Fitting an antibody to the strands of a PKD domain

An exposed beta sheet poses a chemical problem: nonpolar side chains often lie beside polar and charged ones, and a binder must cover the former without leaving the latter short of hydrogen bonds. The site here, on a PKD domain-containing protein from uncultured Methanospirillum sp., mixed valine and isoleucine with serine, asparagine, glutamine and glutamate, mostly in strands. All structures and effects described were predicted, and none came from measurement.

Target sequence: MIITGIIPSPTPTPVPGEITAAFSADRRSGSAPIQVSFVDQSTGNPTSWVWNLGDGNTSTTRNVTHLYTTQGTYSVGLIVQNSASSGSIEKNGYITVT

Starting antibody Fv: VH: EVKLVESGGGLVAPGGSLKLSCAASGFTTNNYGMSWVRQTPEKRLEWVAYIKGDGSEKYYPDTVKGRFTISRDNAKNTLYLQMSSLKSEDTAIYYCIREELFTYYWGQGTTLTVSS VL: DVLMTQTPLSLPVSLGDQASISCRSSQTFPSSKARIPLEWYLQKPGQSPKLLIYRVSIRASGVPDRFSGSGSGTDFTLKISRVEAEDLGVYYCFQSEHIPFTFGGGTKLEIK

Predicted complex (target, then binder):
């Protein structure tokens, strides 16, 4: 007899610890237009992400690749969350587009 | 040190028009969204207009749609609110608001009184 | 329009009390708190509103840890664990998920 309706138990929810937001980018400056890839480096097992890319654009993906088309200096922010806590990080003037 | 300074408020008869200005300084870019929010004499806060950082999108509640126009001049770091067909219920303190990342900066407000 | 209903309208307290303010929306928000653009503001007499909490539960810079925000779906709460004199004023919740963006009606925190 083959039992095909068994749903695996959910992975136990980790005990929520302090969440710490962190990220890096593959580059911080260049001539317009410049493509920048941002990588989540947060700890504390985040389950959701909100990026502010500093030019009026946002993203909810874990990692984001973004094209900056206008000269300027852009701050970049990330909010991360798990079931119990949230963390944020803001990097002022992080991207320079010439 | 960021600043938002509203101006152009005053006393206007019903049916009149007025243009508010907001001078923004201390910001390093001009690509953030901006809003106008008003506070009535009863202390209720009402969102009035939003404009995207590049000026490409504008939004209004039905209460002011067709009568109010938000605009911005990013070269001058200035936000505007053109108001027409003013009514007594438009009497309020008008605040200029600028988002930056996940926070919002508010000016001190400018007062519009619409009265006969 | 999303209606944001705050309760109570007036909250008399003694200094050192715990205070709790409710904000209920007429429409639901995303399940992830980081995606819910729900904010709390304090307006002290003669001042413009100041941001306390954003994204449901994140304290703005410089906001004491006696302030905490929580909630999901349609029900959101601001708590103050020990009220101090500087906390007195009018509290507003605000949503910017649904156009038109809307504020709650306000809760006045005052000494009884």
């Amino acid at each position: 007899m083959i039992i095909t309706g068994i749903i695996p138990s959910p992975t136990p929810t980790p005990v929520p610890g302090e969440i710490t937001a962190a990220f890096s980018a593959d580059r911080r400056s260049g001539s317009a237009p410049i493509q920048v890839s941002f990588v989540d480096q947060s700890t504390g097992n985040p389950t959701s992400w909100v990026w502010n890319l500093g030019d009026g654009n946002t993203s909810t993906t874990r990692n984001v690749t973004h094209l900056y088309t206008t000269q300027g200096t852009y701050s970049v922010g990330l909010i991360v969350q798990n079931s119990a806590s949230s963390g944020s990080i803001e990097k002022n003037g992080y991207i320079t587009v010439t | 040190e960021v600043k938002l300074v509203e101006s152009g408020g005053g006393l206007v008869a019903p049916g009149g028009s007025l243009k508010l200005s907001c001078a923004a300084s201390g910001f390093t870019t001009n690509n953030y969204g901006m809003s106008w929010v008003r506070q009535t004499p009863e202390k209720r806060l009402e969102w009035v207009a939003y404009i995207k950082g590049d000026g490409s999108e504008k939004y209004y509640p039905d209460t002011v749609k067709g009568r109010f126009t938000i605009s911005r001049d990013n070269a001058k770091n200035t936000l505007y609110l053109q108001m027409s067909s003013l009514k007594s219920e438009d009497t309020a303190i008008y605040y200029c608001i600028r988002e930056e990342l996940f926070t919002y900066y508010w000016g001190q407000g400018t007062t519009l009184t619409v009265s006969s | 329009d999303v209606l944001m209903t705050q309760t109570p309208l007036s909250l008399p307290v003694s200094l050192g009390d715990q205070a709790s303010i409710s904000c209920r929306s007429s429409q639901t928000f995303p399940s992830s708190k980081a995606r819910i653009p729900l904010e709390w503001y304090l307006q002290k007499p003669g001042q413009s509103p100041k941001l306390l909490i954003y994204r449901v539960s994140i304290r703005a810079s410089g906001v004491p840890d006696r302030f905490s925000g929580s909630g999901s779906g349609t029900d959101f709460t601001l708590k103050i664990s020990r009220v101090e004199a500087e906390d007195l004023g009018v509290y507003y919740c605000f949503q910017s998920e649904h156009i038109p963006f809307t504020f709650g009606g306000g809760t006045k925190l005052e000494i009884k």

Numbering is sequential along each chain. Antibody residues are marked heavy or light, and all others belong to the target.

The first variant carried heavy p.Asn31Asp in CDR-H1, where the asparagine lay against Tyr74 and hydrogen-bonded to it. The mutation was predicted to weaken binding. No reliable pose emerged, but losing the amide's hydrogen bond donor may have mattered.

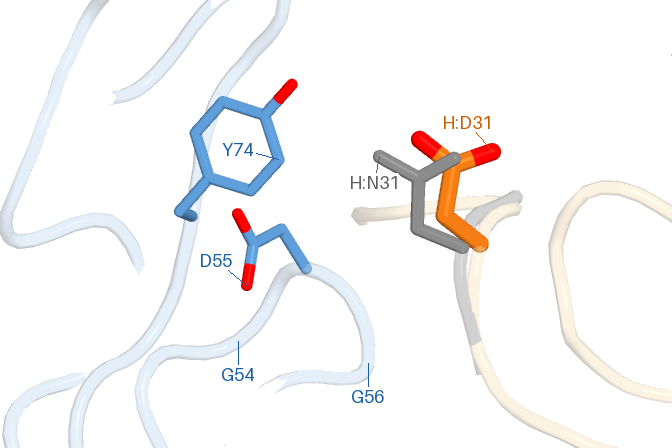
Heavy p.Asn31Asp near Asp55 and Tyr74, with the old side chain gray, the new one orange and target residues blue. These views use one predicted model apiece and draw its polar contacts as dashes; the text goes by what most predictions agree on, which may be fewer bonds.

In CDR-H3, heavy p.Phe102Ser replaced a ring resting on Asn52, Gly77, Leu78 and Ile79. Predicted binding weakened greatly, and the antibody could not be placed with confidence. Glycine leaves room on a sheet for a flat ring, and serine probably left that space empty.

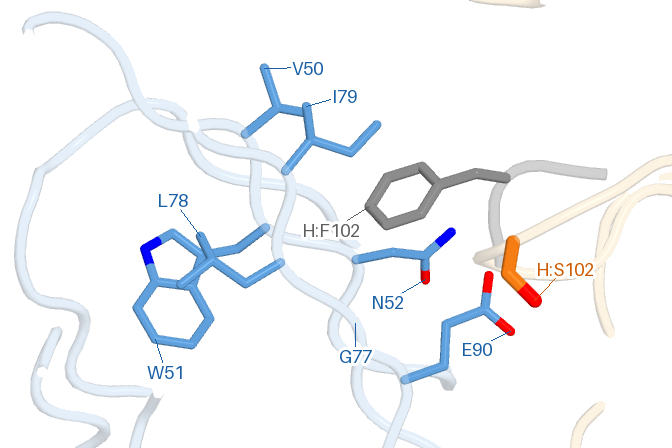
Heavy p.Phe102Ser with Asn52, Gly77, Leu78 and Ile79.

Heavy p.Thr29Ile and heavy p.Tyr32Lys came together; the threonine had touched Thr73 and Tyr74, and the tyrosine Gly54. The pair was predicted to weaken binding. With the pose uncertain, neither the lost hydroxyl nor the exchange of a ring for a charge could be singled out.

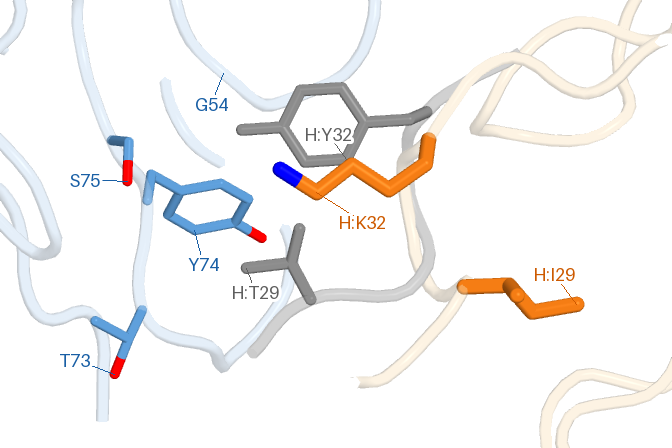
Heavy p.Thr29Ile and heavy p.Tyr32Lys with Gly54, Thr73 and Tyr74.

The next variant combined heavy p.Asn31Phe at the Tyr74 contact, heavy p.Lys52Arg at a residue grazing Gly56, and heavy p.Leu101Phe. The leucine had nestled against Asn52, Ser75, Val76 and Glu90, with a backbone hydrogen bond to Asn52. Binding was predicted to weaken, and no dependable pose resulted. All three side chains grew, so crowding was one possible cause.

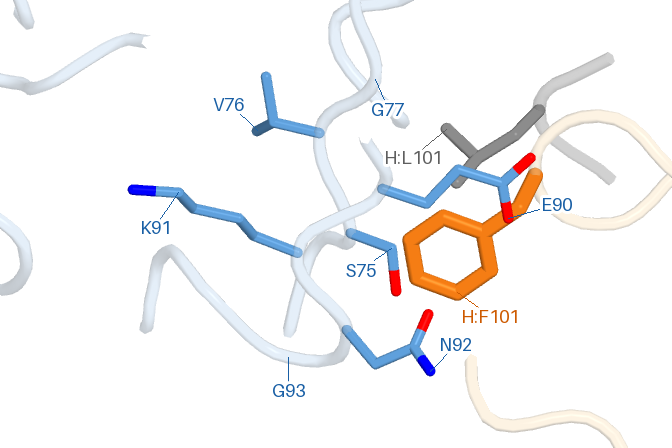
Heavy p.Leu101Phe with Ser75, Val76 and Glu90.

Heavy p.Glu100Thr changed a CDR-H3 glutamate that had no steady target contact. It was predicted to strengthen binding and was carried forward in the best design so far. In a shifted pose, the threonine hydrogen-bonded to Glu90, heavy Leu101 gained a backbone hydrogen bond to Glu90, and heavy Tyr32 bonded to Ser75. Light Ala34 let go of Gln81, and light Arg35 of Thr60. Removing a carboxylate near Glu90 plausibly relieved repulsion and let the loop settle.

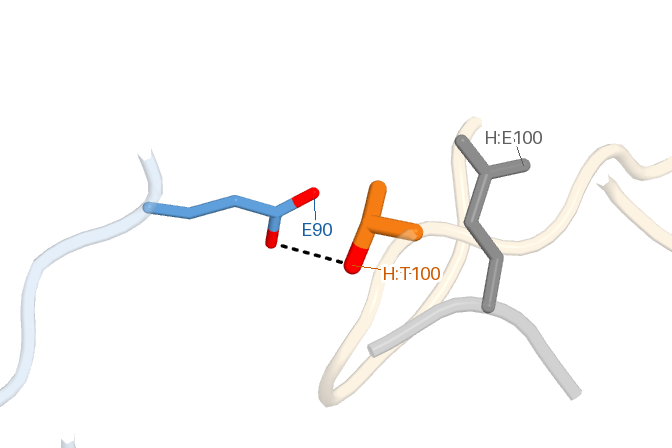
Heavy p.Glu100Thr beside Glu90.

On that background, light p.Tyr54Gln replaced a framework tyrosine that hydrogen-bonded to Ser88. A large weakening of binding was predicted, without a trustworthy pose. Glutamine can form hydrogen bonds too, but perhaps lacked the ring's reach and rigidity.

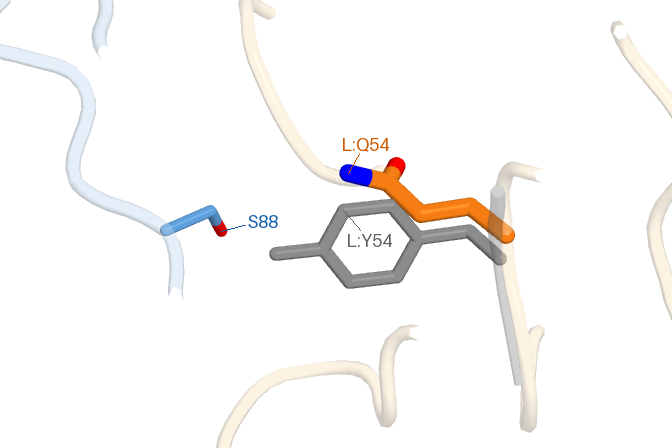
Light p.Tyr54Gln beside Ser88.

Heavy p.Leu101Gln altered the leucine lying against Asn52, Ser75, Val76 and Glu90. This alone was predicted to weaken binding sharply, leaving the pose unresolved. Glutamine offers the same backbone groups, so the likely cost was putting a polar amide where a branched hydrocarbon had fitted.

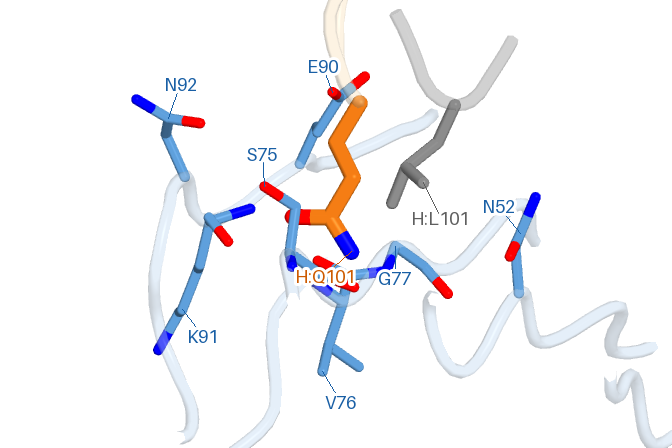
Heavy p.Leu101Gln with Asn52, Ser75, Val76 and Glu90.

The same leucine was changed by heavy p.Leu101Trp, alongside light p.Ser32Arg at a serine that now only brushed Gln81. Predicted binding weakened severely. No clear pose was found; the indole may have been too large for the leucine's niche, although the arginine could have contributed.

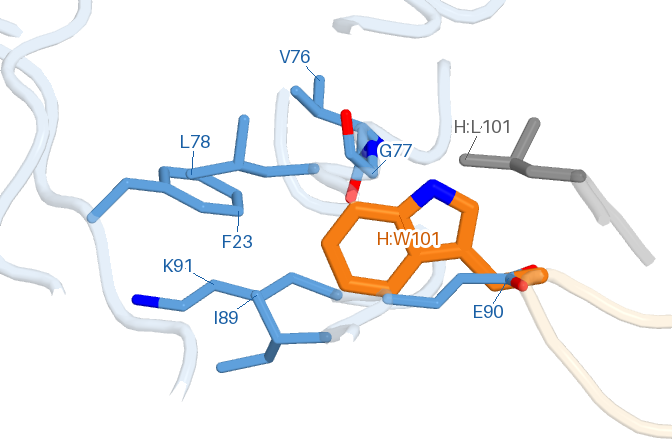
Heavy p.Leu101Trp with Val76, Gly77 and Glu90.

In CDR-L1, light p.Ala34Ile enlarged an alanine that now sat against Val50 and Ile79. The mutation was predicted to weaken binding. The pose moved, and isoleucine touched Val50 and Thr58 but not Ile79. The added bulk apparently displaced the loop, even though its chemistry matched this nonpolar patch.

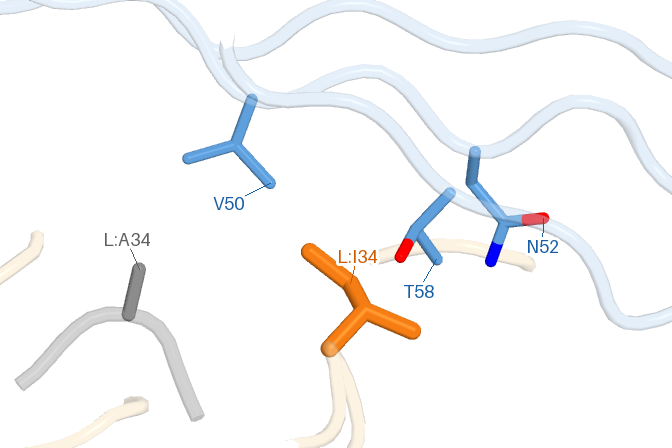
Light p.Ala34Ile with Val50, Asn52 and Thr58.

Heavy p.Asn31Asp, at a position now lacking steady contact, was paired with heavy p.Phe102Tyr at the ring covering Asn52 and Gly77 through Ile79. Together they were predicted to weaken binding greatly. The pose was doubtful. Burying a hydroxyl without a partner could explain the loss, but the aspartate's share was unknown.

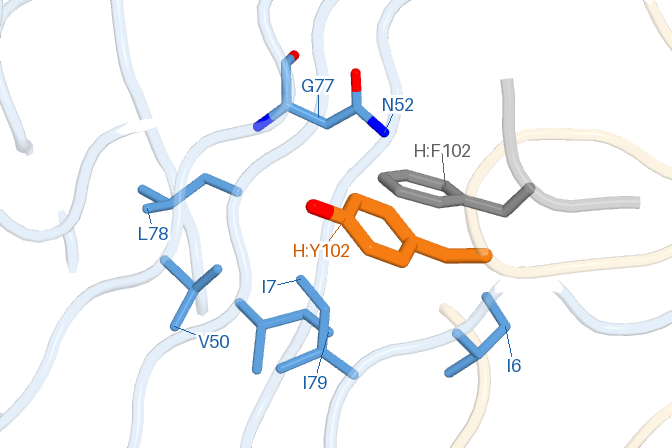
Heavy p.Phe102Tyr with Asn52, Gly77, Leu78 and Ile79.

Light p.Tyr54Glu put an acid in place of the tyrosine bonded to Ser88. Binding was predicted to weaken steeply, and no firm pose emerged. Glutamate and glutamine had fared similarly, which pointed to loss of the tyrosine more than to the new charge.

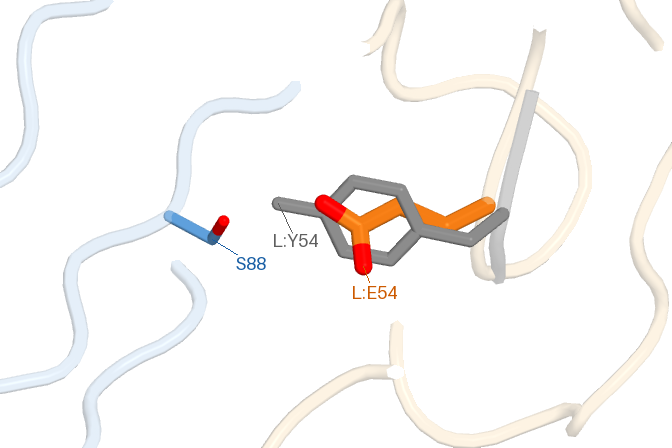
Light p.Tyr54Glu beside Ser88.

Another variant joined heavy p.Thr29Asp, at a threonine resting on Thr73, with light p.Ser31Tyr, at a serine without a steady partner. Predicted binding strengthened, and both mutations entered the best design so far. The aspartate only skimmed Thr73 and Ser75, while the tyrosine made no lasting contact, so the contacts did not explain the gain.

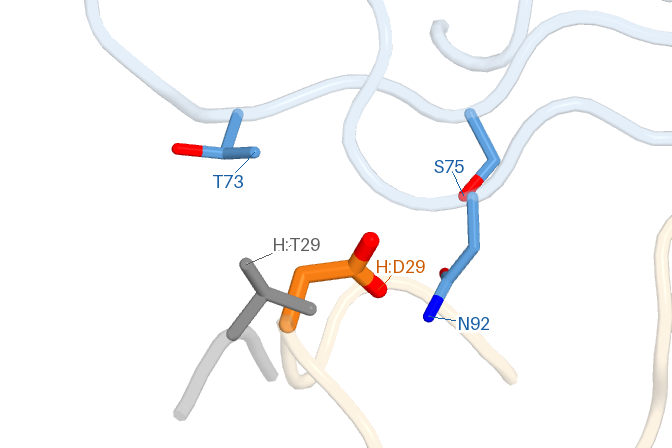
Heavy p.Thr29Asp with Thr73, Ser75 and Asn92.

Heavy p.Thr100Ser and light p.Tyr54Lys changed the hydrogen bond partners of Glu90 and Ser88, respectively. This variant was predicted to weaken binding greatly and had no reliable pose. Serine kept a hydroxyl, and earlier results made the lost tyrosine the likelier cause, though neither mutation was tried alone.

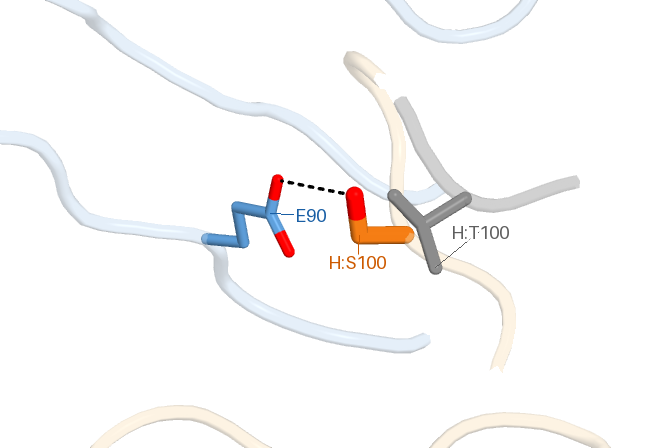
Heavy p.Thr100Ser beside Glu90.

Heavy p.Thr100Ile replaced the threonine bonded to Glu90, while light p.Ala34Ile replaced the alanine touching Val50. A severe weakening of binding was predicted, with the placement uncertain. The light mutation had already been unfavorable alone, and a nonpolar group beside Glu90 may have added to the cost.

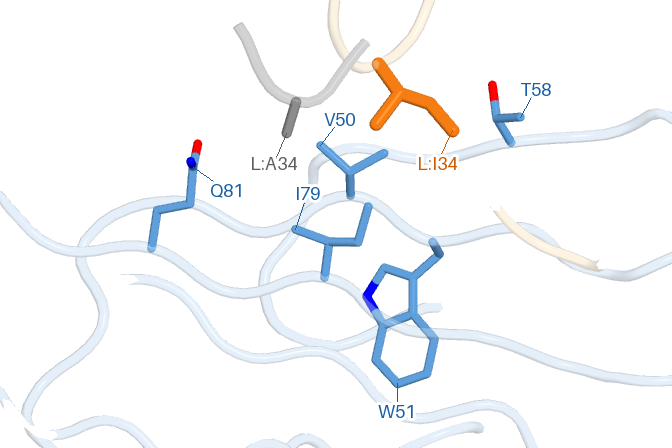
Light p.Ala34Ile with Val50, Thr58 and Ile79.

Heavy p.Thr28Ser, heavy p.Thr100Lys and heavy p.Leu101Asp came next. The threonines had hydrogen-bonded to Asn92 and Glu90, respectively, and the leucine had filled its niche by Val76. Predicted binding weakened sharply, with no convincing pose. A charge in that niche was a plausible cause, and any attraction between the lysine and Glu90 did not compensate.

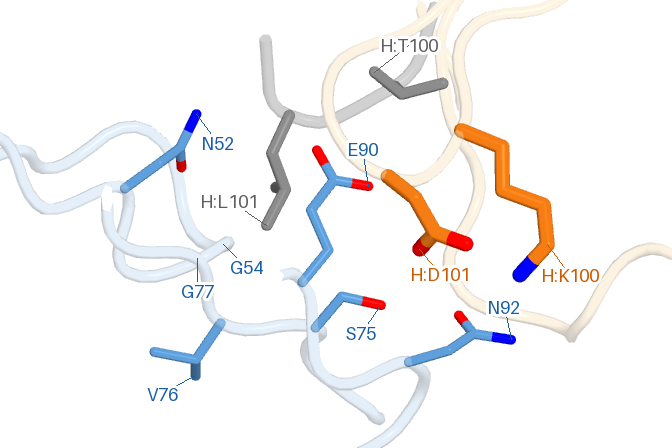
Heavy p.Leu101Asp and heavy p.Thr100Lys with Asn52, Val76 and Glu90.

Heavy p.Phe102Gly removed the ring over Asn52 and Gly77 through Ile79, at a residue now also meeting Glu90 through packing and a backbone hydrogen bond. With it, light p.Ile58Tyr changed a contact with Ile79. The combination was predicted to weaken binding greatly, and its pose was unresolved. As with serine, losing the ring probably uncovered the strand, though the tyrosine's effect could not be separated.

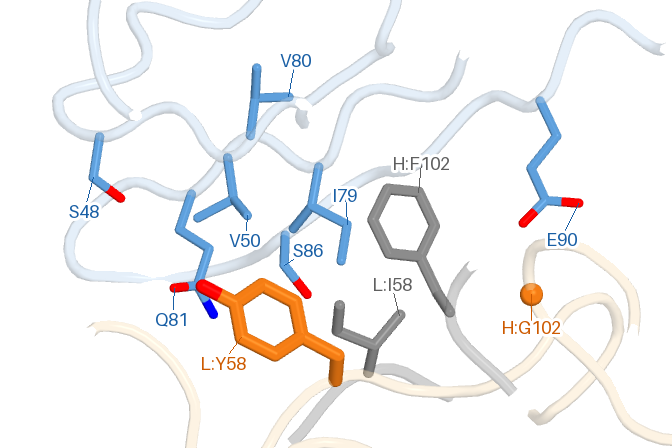
Heavy p.Phe102Gly and light p.Ile58Tyr with Ile79, Ser86 and Glu90.

Heavy p.Asn30Gly and light p.Ile99Asn, both at residues without steady contacts, accompanied light p.Lys33Asp, at a lysine grazing Gln81. The three were predicted to strengthen binding and were retained. The glycine lightly touched Thr73, the aspartate still grazed Gln81, and the asparagine found no steady partner. Heavy Asp29 settled on Ser75 and light Arg35 on Thr60, while heavy Thr100 and heavy Phe102 lost their hydrogen bonds to Glu90. Small loop adjustments may have helped, but no single mutation could be credited.

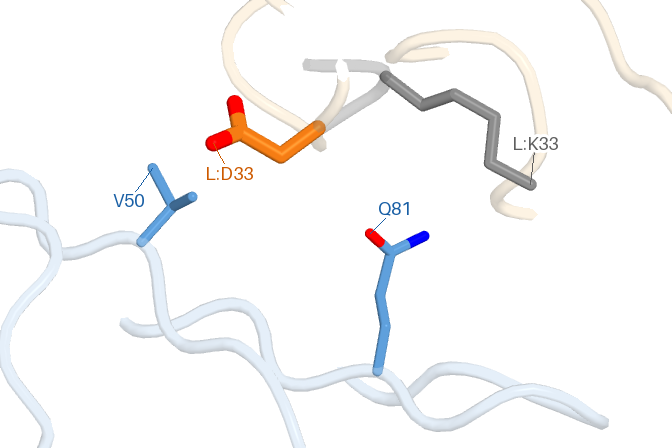
Light p.Lys33Asp with Val50 and Gln81.

Heavy p.Asn31Ser, heavy p.Thr100Gln and light p.Ala34Glu changed an asparagine without steady contact, a threonine now just brushing Glu90, and an alanine against Ile79. Binding was predicted to weaken greatly, and no secure pose was obtained. A larger, charged side chain beside Ile79 may have fitted poorly, as may the longer glutamine.

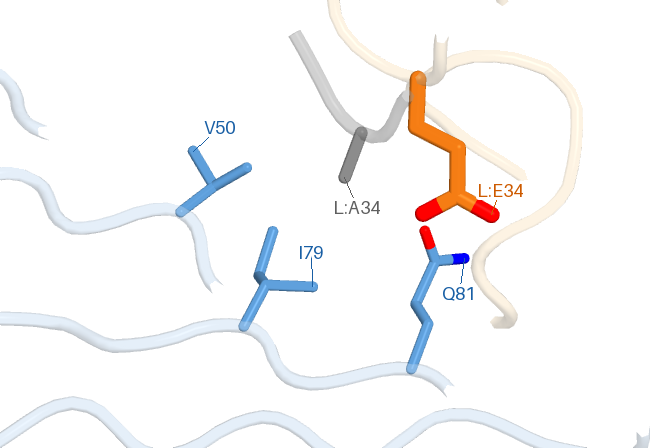
Light p.Ala34Glu with Val50, Ile79 and Gln81.

The best design overall thus carried heavy p.Thr29Asp, p.Asn30Gly and p.Glu100Thr, with light p.Ser31Tyr, p.Lys33Asp and p.Ile99Asn. Together these were predicted to strengthen binding greatly over the start, with a confidently modelled interface.

Final sequence: VH: EVKLVESGGGLVAPGGSLKLSCAASGFTDGNYGMSWVRQTPEKRLEWVAYIKGDGSEKYYPDTVKGRFTISRDNAKNTLYLQMSSLKSEDTAIYYCIRETLFTYYWGQGTTLTVSS VL: DVLMTQTPLSLPVSLGDQASISCRSSQTFPYSDARIPLEWYLQKPGQSPKLLIYRVSIRASGVPDRFSGSGSGTDFTLKISRVEAEDLGVYYCFQSEHNPFTFGGGTKLEIK

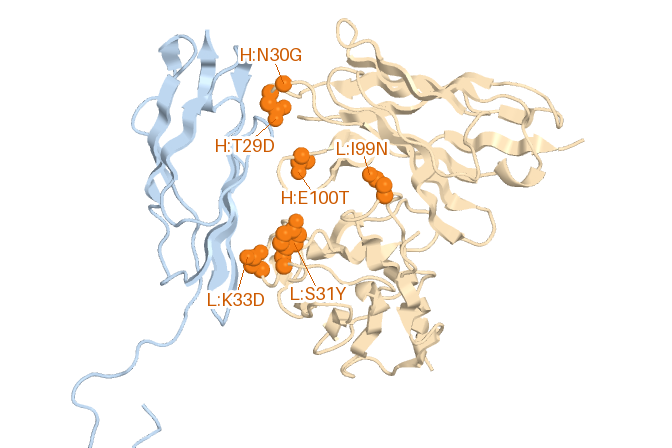
The final complex, with the target pale blue, the antibody pale orange and side chains that differ from the start as orange spheres.

The predictions favored a nonpolar center, with heavy Leu101 against Asn52, Ser75, Val76 and Glu90, and heavy Phe102 across Gly77, Leu78 and Ile79. Beside it, small light Ala34 and aliphatic light Ile58 covered Ile79, and light Arg35 lay on Val50 and Thr60. Hydrogen bonds linked light Tyr54 to Ser88, light Ser57 to Gln81 and heavy Asp29 to Ser75. Near Glu90, neutral heavy Thr100 was preferred to glutamate, although its hydrogen bond appeared dispensable. Single mutations argued against making heavy Leu101 polar, removing the ring of heavy Phe102 or light Tyr54, and enlarging light Ala34. Bulkier residues at heavy positions 101 and 102 were also disfavored, though they were tried only alongside other mutations.